Q: What are the target and the starting binder?

A: The target is a HigA family addiction module antidote protein from a Verrucomicrobiota bacterium, possibly just one domain of it: MNPTASRIHPGIILRTEFFEPMAITQLAAAKATGIPQSRLSEILAGRRSITPDTAARLGRYFRVDPRNWLNLQVAFDLWKLEQASGRQLNRDVKPLVAA

The binder is a nanobody of 126 residues: EVQLLESGGGLVQAGDSLRLSCAASGRTFSNYVMGWFRQAPGKEREFVAAILVRYGITYYADSVKGRFTISRDNAKNTVYLQMNSLKPEDTAIYYCAAVRSRGGKYWDVESQYDYWGQGTQVTVSS

Co-folded model of the target and the binder:
Amino acid sequence: MNPTASRIHPGIILRTEFFEPMAITQLAAAKATGIPQSRLSEILAGRRSITPDTAARLGRYFRVDPRNWLNLQVAFDLWKLEQASGRQLNRDVKPLVAA
Amino acid sequence: EVQLLESGGGLVQAGDSLRLSCAASGRTFSNYVMGWFRQAPGKEREFVAAILVRYGITYYADSVKGRFTISRDNAKNTVYLQMNSLKPEDTAIYYCAAVRSRGGKYWDVESQYDYWGQGTQVTVSS
Repeated sequence: MNPTASRIHPGIILRTEFFEPMAITQLAAAKATGIPQSRLSEILAGRRSITPDTAARLGRYFRVDPRNWLNLQVAFDLWKLEQASGRQLNRDVKPLVAA
Repeated sequence: EVQLLESGGGLVQAGDSLRLSCAASGRTFSNYVMGWFRQAPGKEREFVAAILVRYGITYYADSVKGRFTISRDNAKNTVYLQMNSLKPEDTAIYYCAAVRSRGGKYWDVESQYDYWGQGTQVTVSS
């Protein structure tokens, strides 16, 4: 994964690399995928996570392996967690020491 | 502008693995979609796999899903095609292709790609 790419919500990537360049409306995609339009809107705005069900639907629609969306979501979530709580996690959790 | 150089082709037996490389020269490697196509004797060139380099988003032809993996190494400006469980029907000249990442493109359509390598031969014997 490109480290810079992990700092971008996958919904933003969907919007800028798929929806906008391909001129796909949220209404058309919602109808074709069965994803509620309000949920799709929140995802494309970077406010809502991509779930396995959503990834499977988008994967069929764009003919992309659903794991692409989930991997991007995991990378973003871990980056965001590190920014918000990384120091606290270092204080709270000590590595297991080999016997 | 980008120039593409494939390597890693060869003769292997069915069930073997082989790794192809495509080194890209030039600036802005991350701005490309990189793809692999192949052409068997007497057949049209067909899509194999593609990667949106910046984000690592991959796409595969149905015939290779689960057996082939496309990946990239941004430090080396190189894309790889790991081919596992090879079959005689995978025998072909494999071409690396590239196009700047822009919308309105279908990554499995060869006419969408602007830059092409010279190809590397993969032969799978039974």

Numbering is sequential along each chain and follows no antibody scheme. All structures and binding changes here are computational predictions, not observations.

Q: Where does the nanobody sit?

A: On a mostly helical surface. In the binder's CDR2 loop, L52 rests against target E17, Y55 against A5, I13 and E17, I57 against F18, N68, W69 and L72, and Y59 against R63 and V64, while T58 makes a backbone hydrogen bond to N68. In CDR3, S101 hydrogen-bonds to target E17, G104 pairs its backbone with that of P21, Y106 meets M22, and W107 meets F18.

Q: The first mutation is K to R at position 105, a CDR3 residue with no steady target contact. Could it weaken the interaction?

A: Unlikely; predicted binding stays similar. The arginine only grazes target M22, and exchanging one long, positive side chain for another probably changes little. The starting design stays.

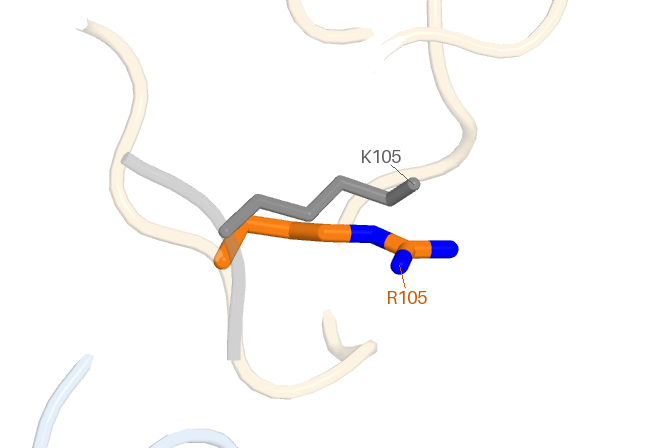
K to R at position 105, with no target residue near enough to draw; close-ups show the old side chain in gray, the new in orange and target residues in blue. The close-ups each come from a single predicted structure, whose polar contacts are dashed; the discussion ignores those that don't recur across predictions.

Q: Binder G104 has that backbone hydrogen bond to target P21. Claim: G to F at position 104 makes a better binder. Agree or disagree?

A: Disagree; it is predicted to be about equal and is not kept. The bond disappears and the ring brushes target E17, F18 and M22. Elsewhere, binder L52 reaches F18, I57 reaches V64, and R102 hydrogen-bonds to the backbone of T16. These gains may offset the loss.

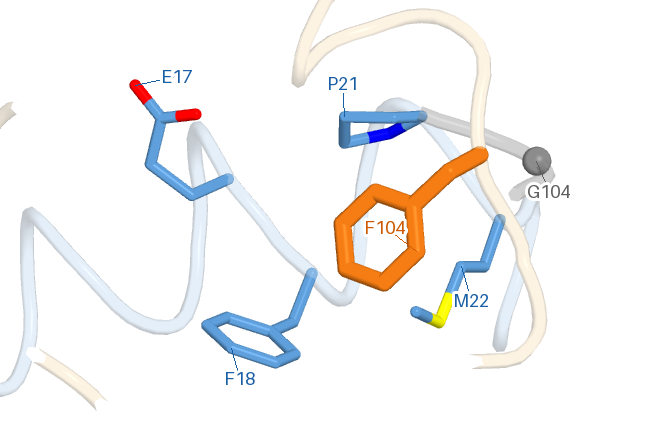
G to F at position 104, with target E17, F18, P21 and M22.

Q: Binder I57 lies against target F18, N68, W69 and L72. How would you describe the impact of I to D at position 57?

A: Strongly negative, most likely. The mutant has no reliable predicted placement on the target. Aspartate would bring a charge into a largely hydrophobic patch, shedding its water with little in return.

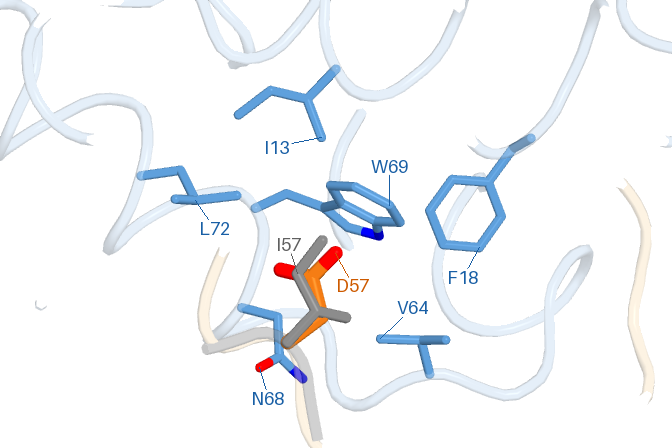
I to D at position 57, laid onto the earlier design's pose, with target F18, V64, W69 and L72.

Q: In CDR3, G103 lightly touches target P21 and M22. Choose one label for G to P at position 103: beneficial, detrimental or neutral.

A: Detrimental, by prediction, and the binding arrangement becomes uncertain. Glycine allows backbone angles that proline's ring forbids, so the loop may no longer take the shape it needs.

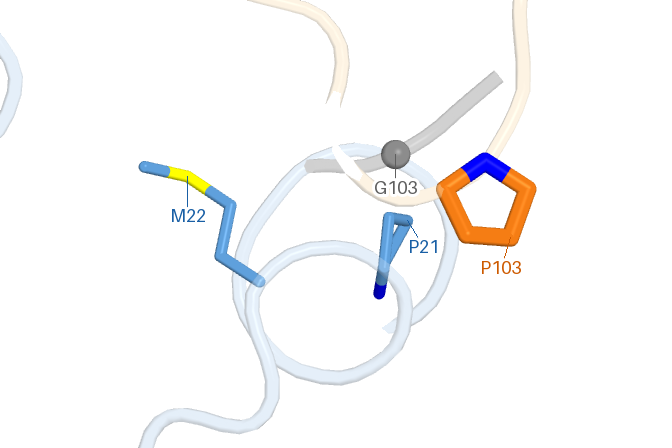
G to P at position 103, with target P21 and M22.

Q: Binder Y55 contacts target A5, I13 and E17. Imagine a version that differs only by Y to G at position 55. How would its affinity compare?

A: Its predicted affinity is far lower, with no dependable docked structure. Glycine removes the whole aromatic side chain, presumably uncovering the nonpolar surface around target A5 and I13.

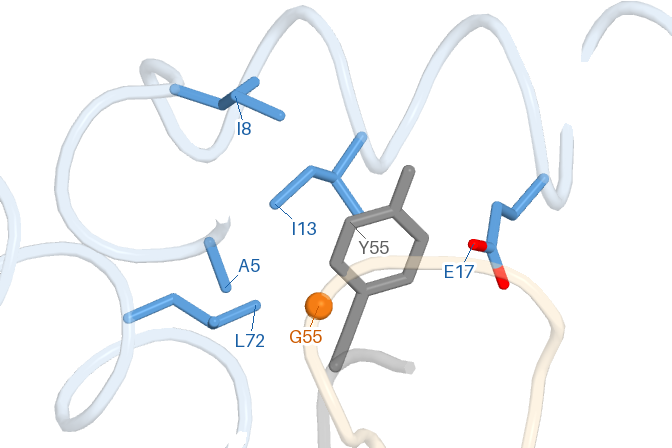
Y to G at position 55, with target A5, I8, I13 and E17.

Q: F29, in CDR1, makes no lasting contact with the target. Could F to T at position 29 weaken binding?

A: Unlikely; it should stay similar. Threonine also stays clear of the target, which probably explains the indifference. The starting design is still the best design so far.

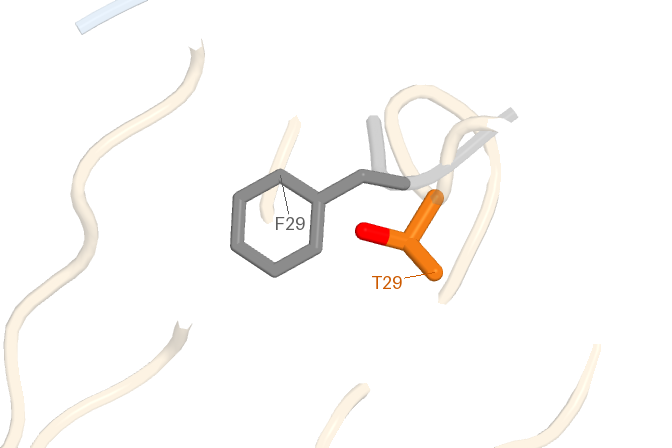
F to T at position 29, with no target residue close enough to draw.

Q: S111, in CDR3, also lacks a steady contact. Claim: S to E at position 111 beats the best design so far. Agree or disagree?

A: Agree, it is predicted to bind better, and E111 is carried forward. The glutamate makes no steady target contact either, so contacts do not explain the gain. An effect on loop shape or overall charge is possible.

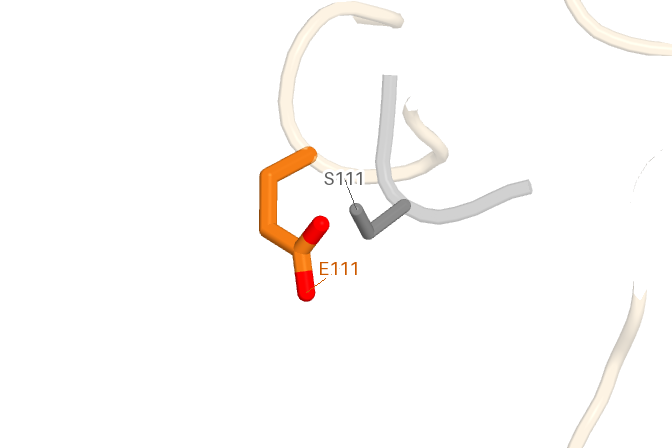
S to E at position 111, with no target residue within drawing range.

Q: In this design, binder Y55 covers target A5, I8, I13 and E17. What is the impact of Y to D at position 55?

A: Very negative, most likely, and the complex cannot be modelled with confidence. As with glycine, the ring's broad packing surface is gone. A negative charge near target E17 may add to the cost.

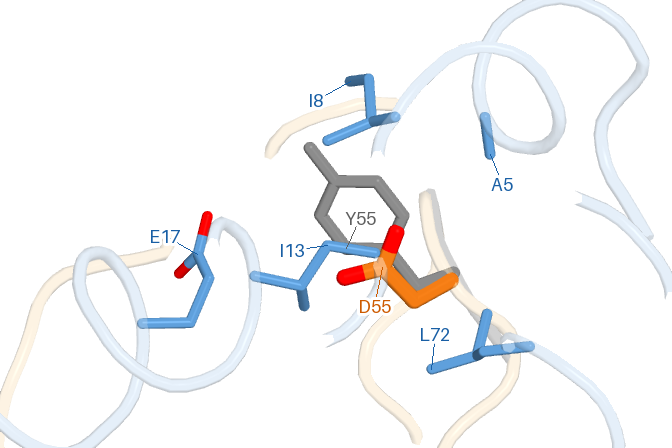
Y to D at position 55, laid onto the earlier design's pose, with target A5, I8, I13 and E17.

Q: Binder R102, in CDR3, now lies along target E17 and forms a salt bridge with it. Is R to V at position 102 beneficial, detrimental or neutral?

A: Detrimental, the prediction says. Valine merely skims target P21, and a hydrogen bond gained between binder T58 and target N68 does not make up the difference. Short and uncharged, valine probably cannot replace arginine's reach or its pairing with E17.

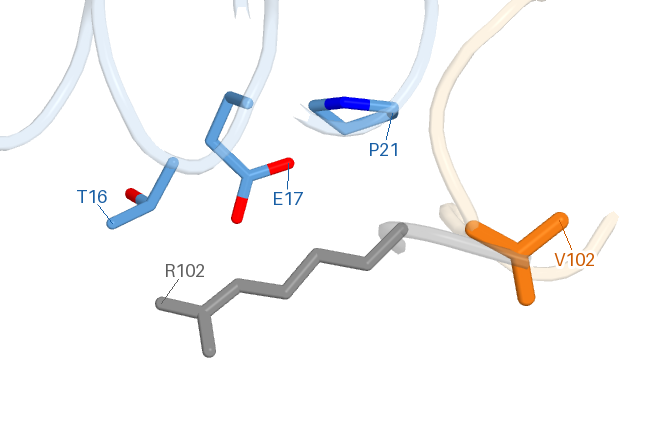
R to V at position 102, with target T16, E17 and P21.

Q: Binder I57 still sits against target F18, N68, W69 and L72. With only T in place of I at position 57, how would affinity compare?

A: It is predicted to be much lower, and no trustworthy pose emerges. Threonine is branched like isoleucine but smaller, and carries a hydroxyl. Together with aspartate, it suggests that this patch rejects polar groups even without a charge.

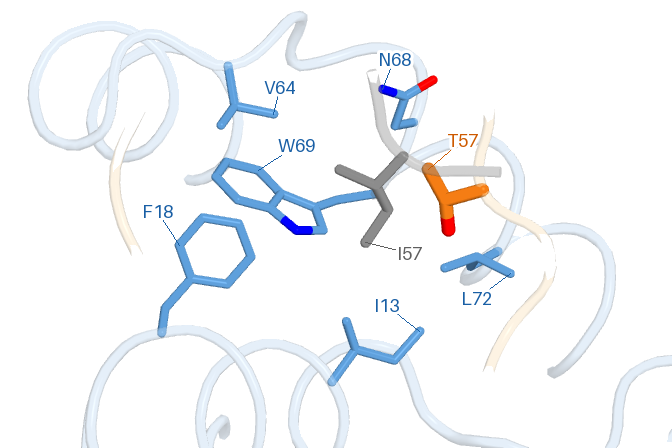
I to T at position 57, with target F18, N68, W69 and L72.

Q: Could Y to E at position 55, the residue covering target A5, I8, I13 and E17, weaken the interaction?

A: Yes, it likely weakens it greatly, leaving the binder's placement unresolved. Glutamate's extra length over aspartate brings no rescue. Every replacement at this position removes the ring, so lost packing is the simplest shared explanation.

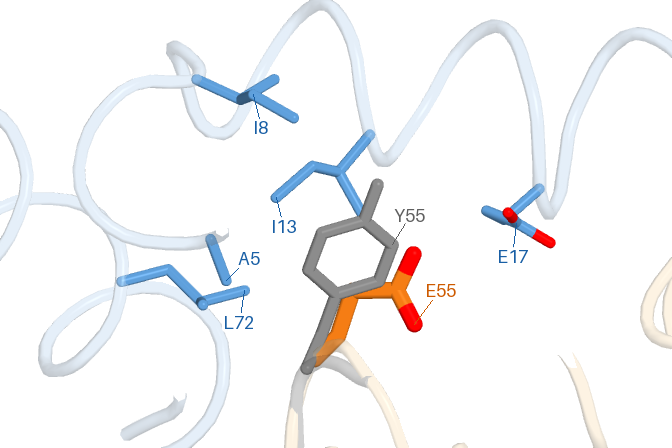
Y to E at position 55, laid onto the earlier design's pose, with target A5, I8, I13 and E17.

Q: Take binder I57 again, on target F18, N68, W69 and L72. Claim: I to V at position 57 gives a better binder. Agree or disagree?

A: Agree; predicted binding improves, and V57 joins E111 in the best design so far. Valine retains only the N68 contact, so the gain is not explained by added packing. It has nearly threonine's shape, however, which suggests that threonine's problem is polarity and that a smaller nonpolar group fits well.

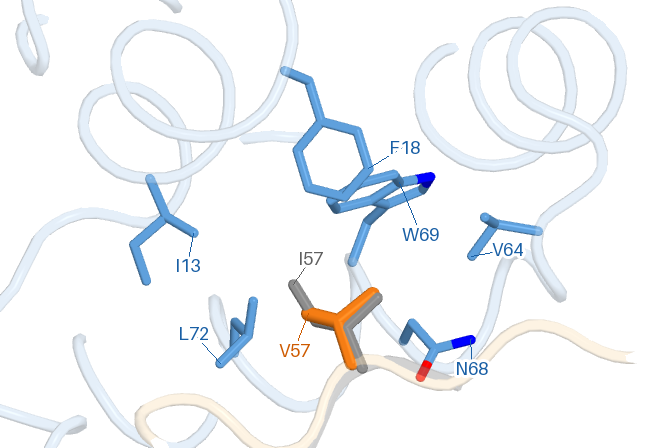
I to V at position 57, with target F18, N68, W69 and L72.

Q: Binder E110, in CDR3, has no persistent target contact. How would you describe the impact of E to R at position 110?

A: Negligible, most likely, so E110 stays. Arginine finds no steady partner on the target either, and the sign of the charge seems to matter little here.

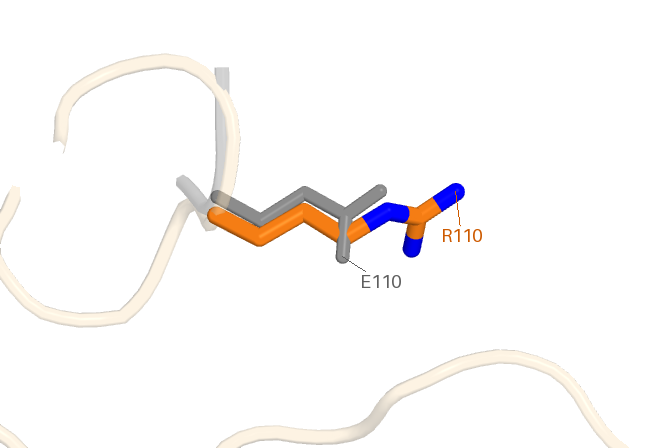
E to R at position 110, with no target residue near enough to show.

Q: With E111 and V57 in place, binder G104 only grazes target P21. Which label fits G to F at position 104 now: beneficial, detrimental or neutral?

A: Detrimental, and by a large predicted margin. The ring makes no steady target contact, although binder L52 gains target F18 and W107 gains V64. The same mutation is neutral in the starting design, so room for a bulky group may depend on how the rest of the binder sits.

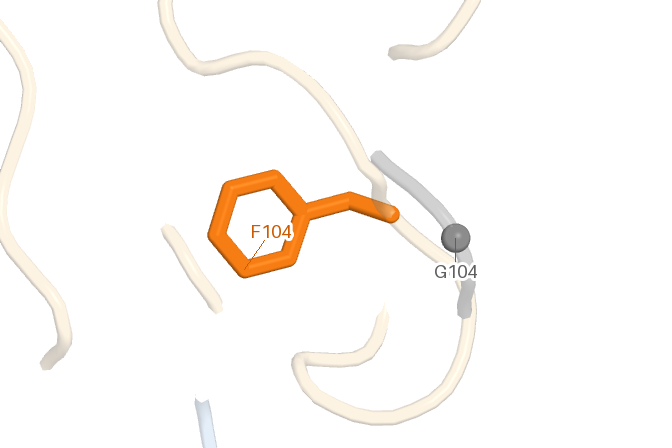
G to F at position 104, with the old binder laid onto the new pose and no target residue close enough to draw.

Q: Imagine instead G to A at position 104, again replacing the glycine that grazes target P21. How would affinity compare with the best design so far?

A: Predicted affinity is higher, and A104 is kept. Alanine lightly touches target P21 and M22, while binder L52 gains F18 and V57 gains F18 and W69. A methyl group may steady the loop without phenylalanine's bulk, letting CDR2 settle onto the aromatic patch.

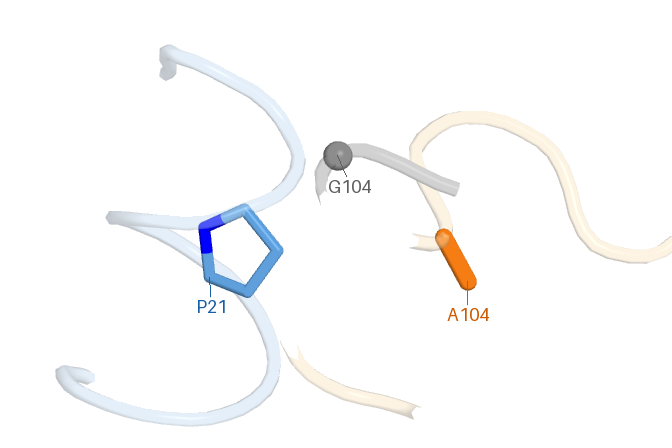
G to A at position 104, with target P21.

Q: Binder V99, at the start of CDR3, has no steady contact with the target. Could V to T at position 99 weaken binding?

A: Yes, a large drop is predicted. Threonine makes no steady contact itself, but binder V57 loses target W69, and K105 and W107 lose their contacts with M22. The valine probably supports the loop from within, in a way that a polar group of similar shape cannot.

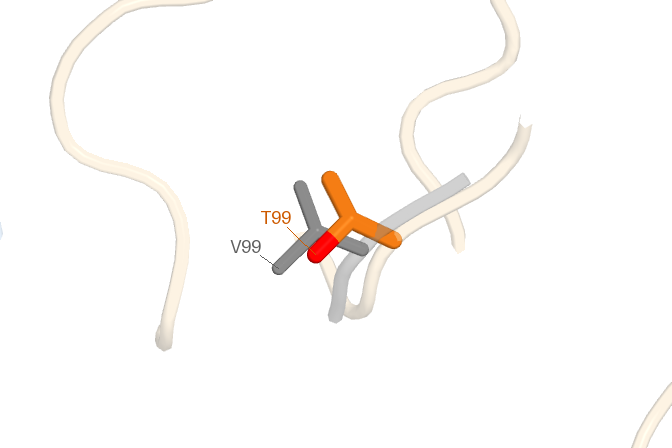
V to T at position 99, with no target residue in drawing range.

Q: Binder L52 now leans on target E17 and F18. Claim: L to H at position 52 improves binding. Agree or disagree?

A: Disagree; the prediction is about equal, and leucine stays. Histidine keeps the packing against E17 and adds a hydrogen bond to it, but gives up F18. That looks like an even trade where polar and nonpolar surfaces meet.

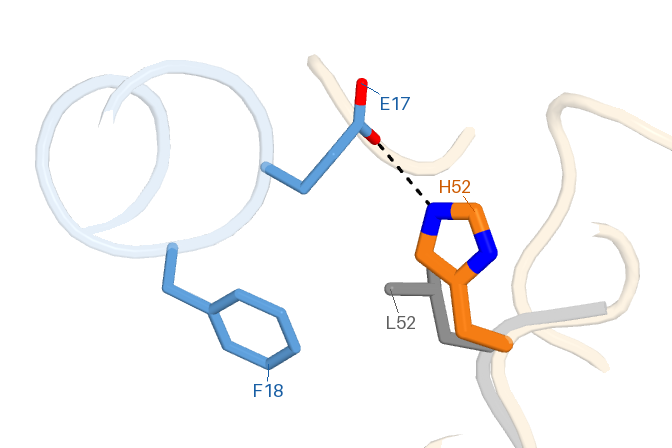
L to H at position 52, with target E17 and F18.

Q: Binder S101 hydrogen-bonds to target E17. What is the impact of S to Q at position 101?

A: Sharply negative, most likely, with no convincing model of the bound state. Glutamine can form hydrogen bonds too, but is probably too long for a space that suits serine's small hydroxyl.

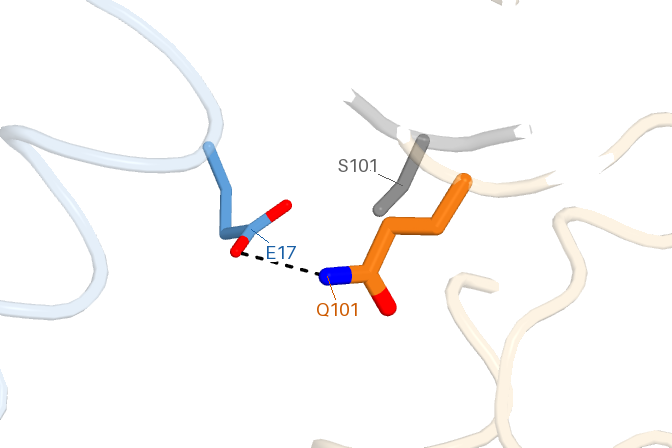
S to Q at position 101, with target E17.

Q: In CDR2, R54 makes glancing contact with target N2 and A5. Is R to F at position 54 beneficial, detrimental or neutral?

A: Heavily detrimental, as predicted. Phenylalanine settles against target T4 and A5, but binder L52 loses F18, V57 loses W69, and K105 loses M22. The new contact at the edge may draw the binder away from the centre of the site.

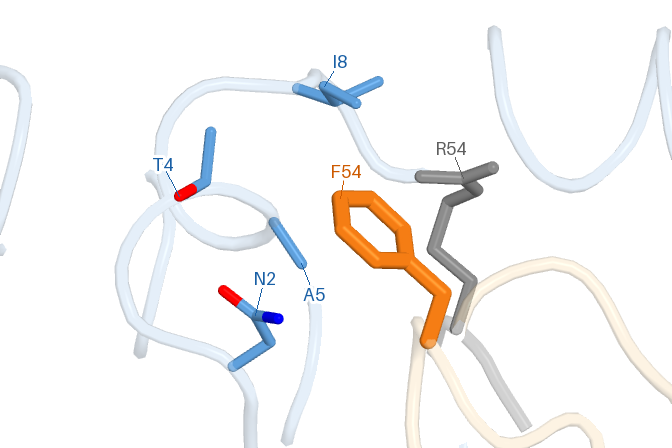
R to F at position 54, with target N2, T4, A5 and I8.

Q: Which design is best overall?

A: The one with S to E at position 111, I to V at position 57 and G to A at position 104. It is predicted to bind far better than the start, with moderate confidence in the modelled interface. Its sequence is: EVQLLESGGGLVQAGDSLRLSCAASGRTFSNYVMGWFRQAPGKEREFVAAILVRYGVTYYADSVKGRFTISRDNAKNTVYLQMNSLKPEDTAIYYCAAVRSRGAKYWDVEEQYDYWGQGTQVTVSS

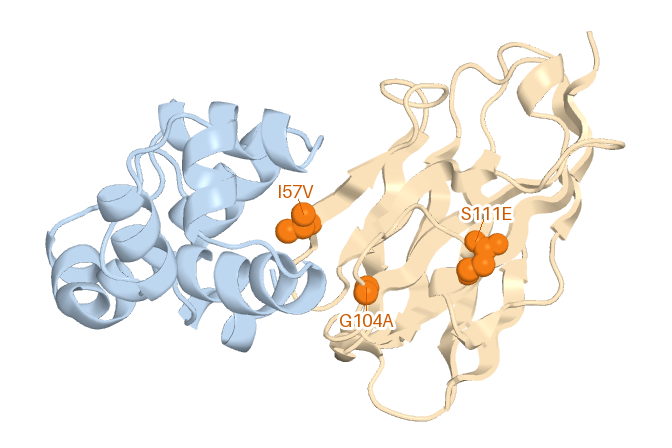
The whole final complex, with the target in pale blue, the binder in pale orange and the side chains that differ from the start as orange spheres.

Q: What does this target want from a binder?

A: The predictions favor nonpolar cover for its hydrophobic surfaces: a tyrosine ring at binder position 55 over target A5, I8 and I13, and a compact valine at 57 against F18 and W69. Around target E17 they favor a small hydrogen-bond donor at 101 and a long, positive arginine at 102, with leucine or histidine at 52. Binder T58 and Y59 hold target N68, R63 and V64, and K105 and W107 cover M22, with W107 also on F18, though these are barely tested, if at all.

In CDR3 they also favor valine at 99, glycine at 103, alanine at 104 and, for unclear reasons, glutamate at 111. They argue against polar residues at 57 or 99, losing the ring at 55 or the arginine at 102, proline at 103, a longer side chain at 101, and phenylalanine at 54 or, in the improved binder, at 104.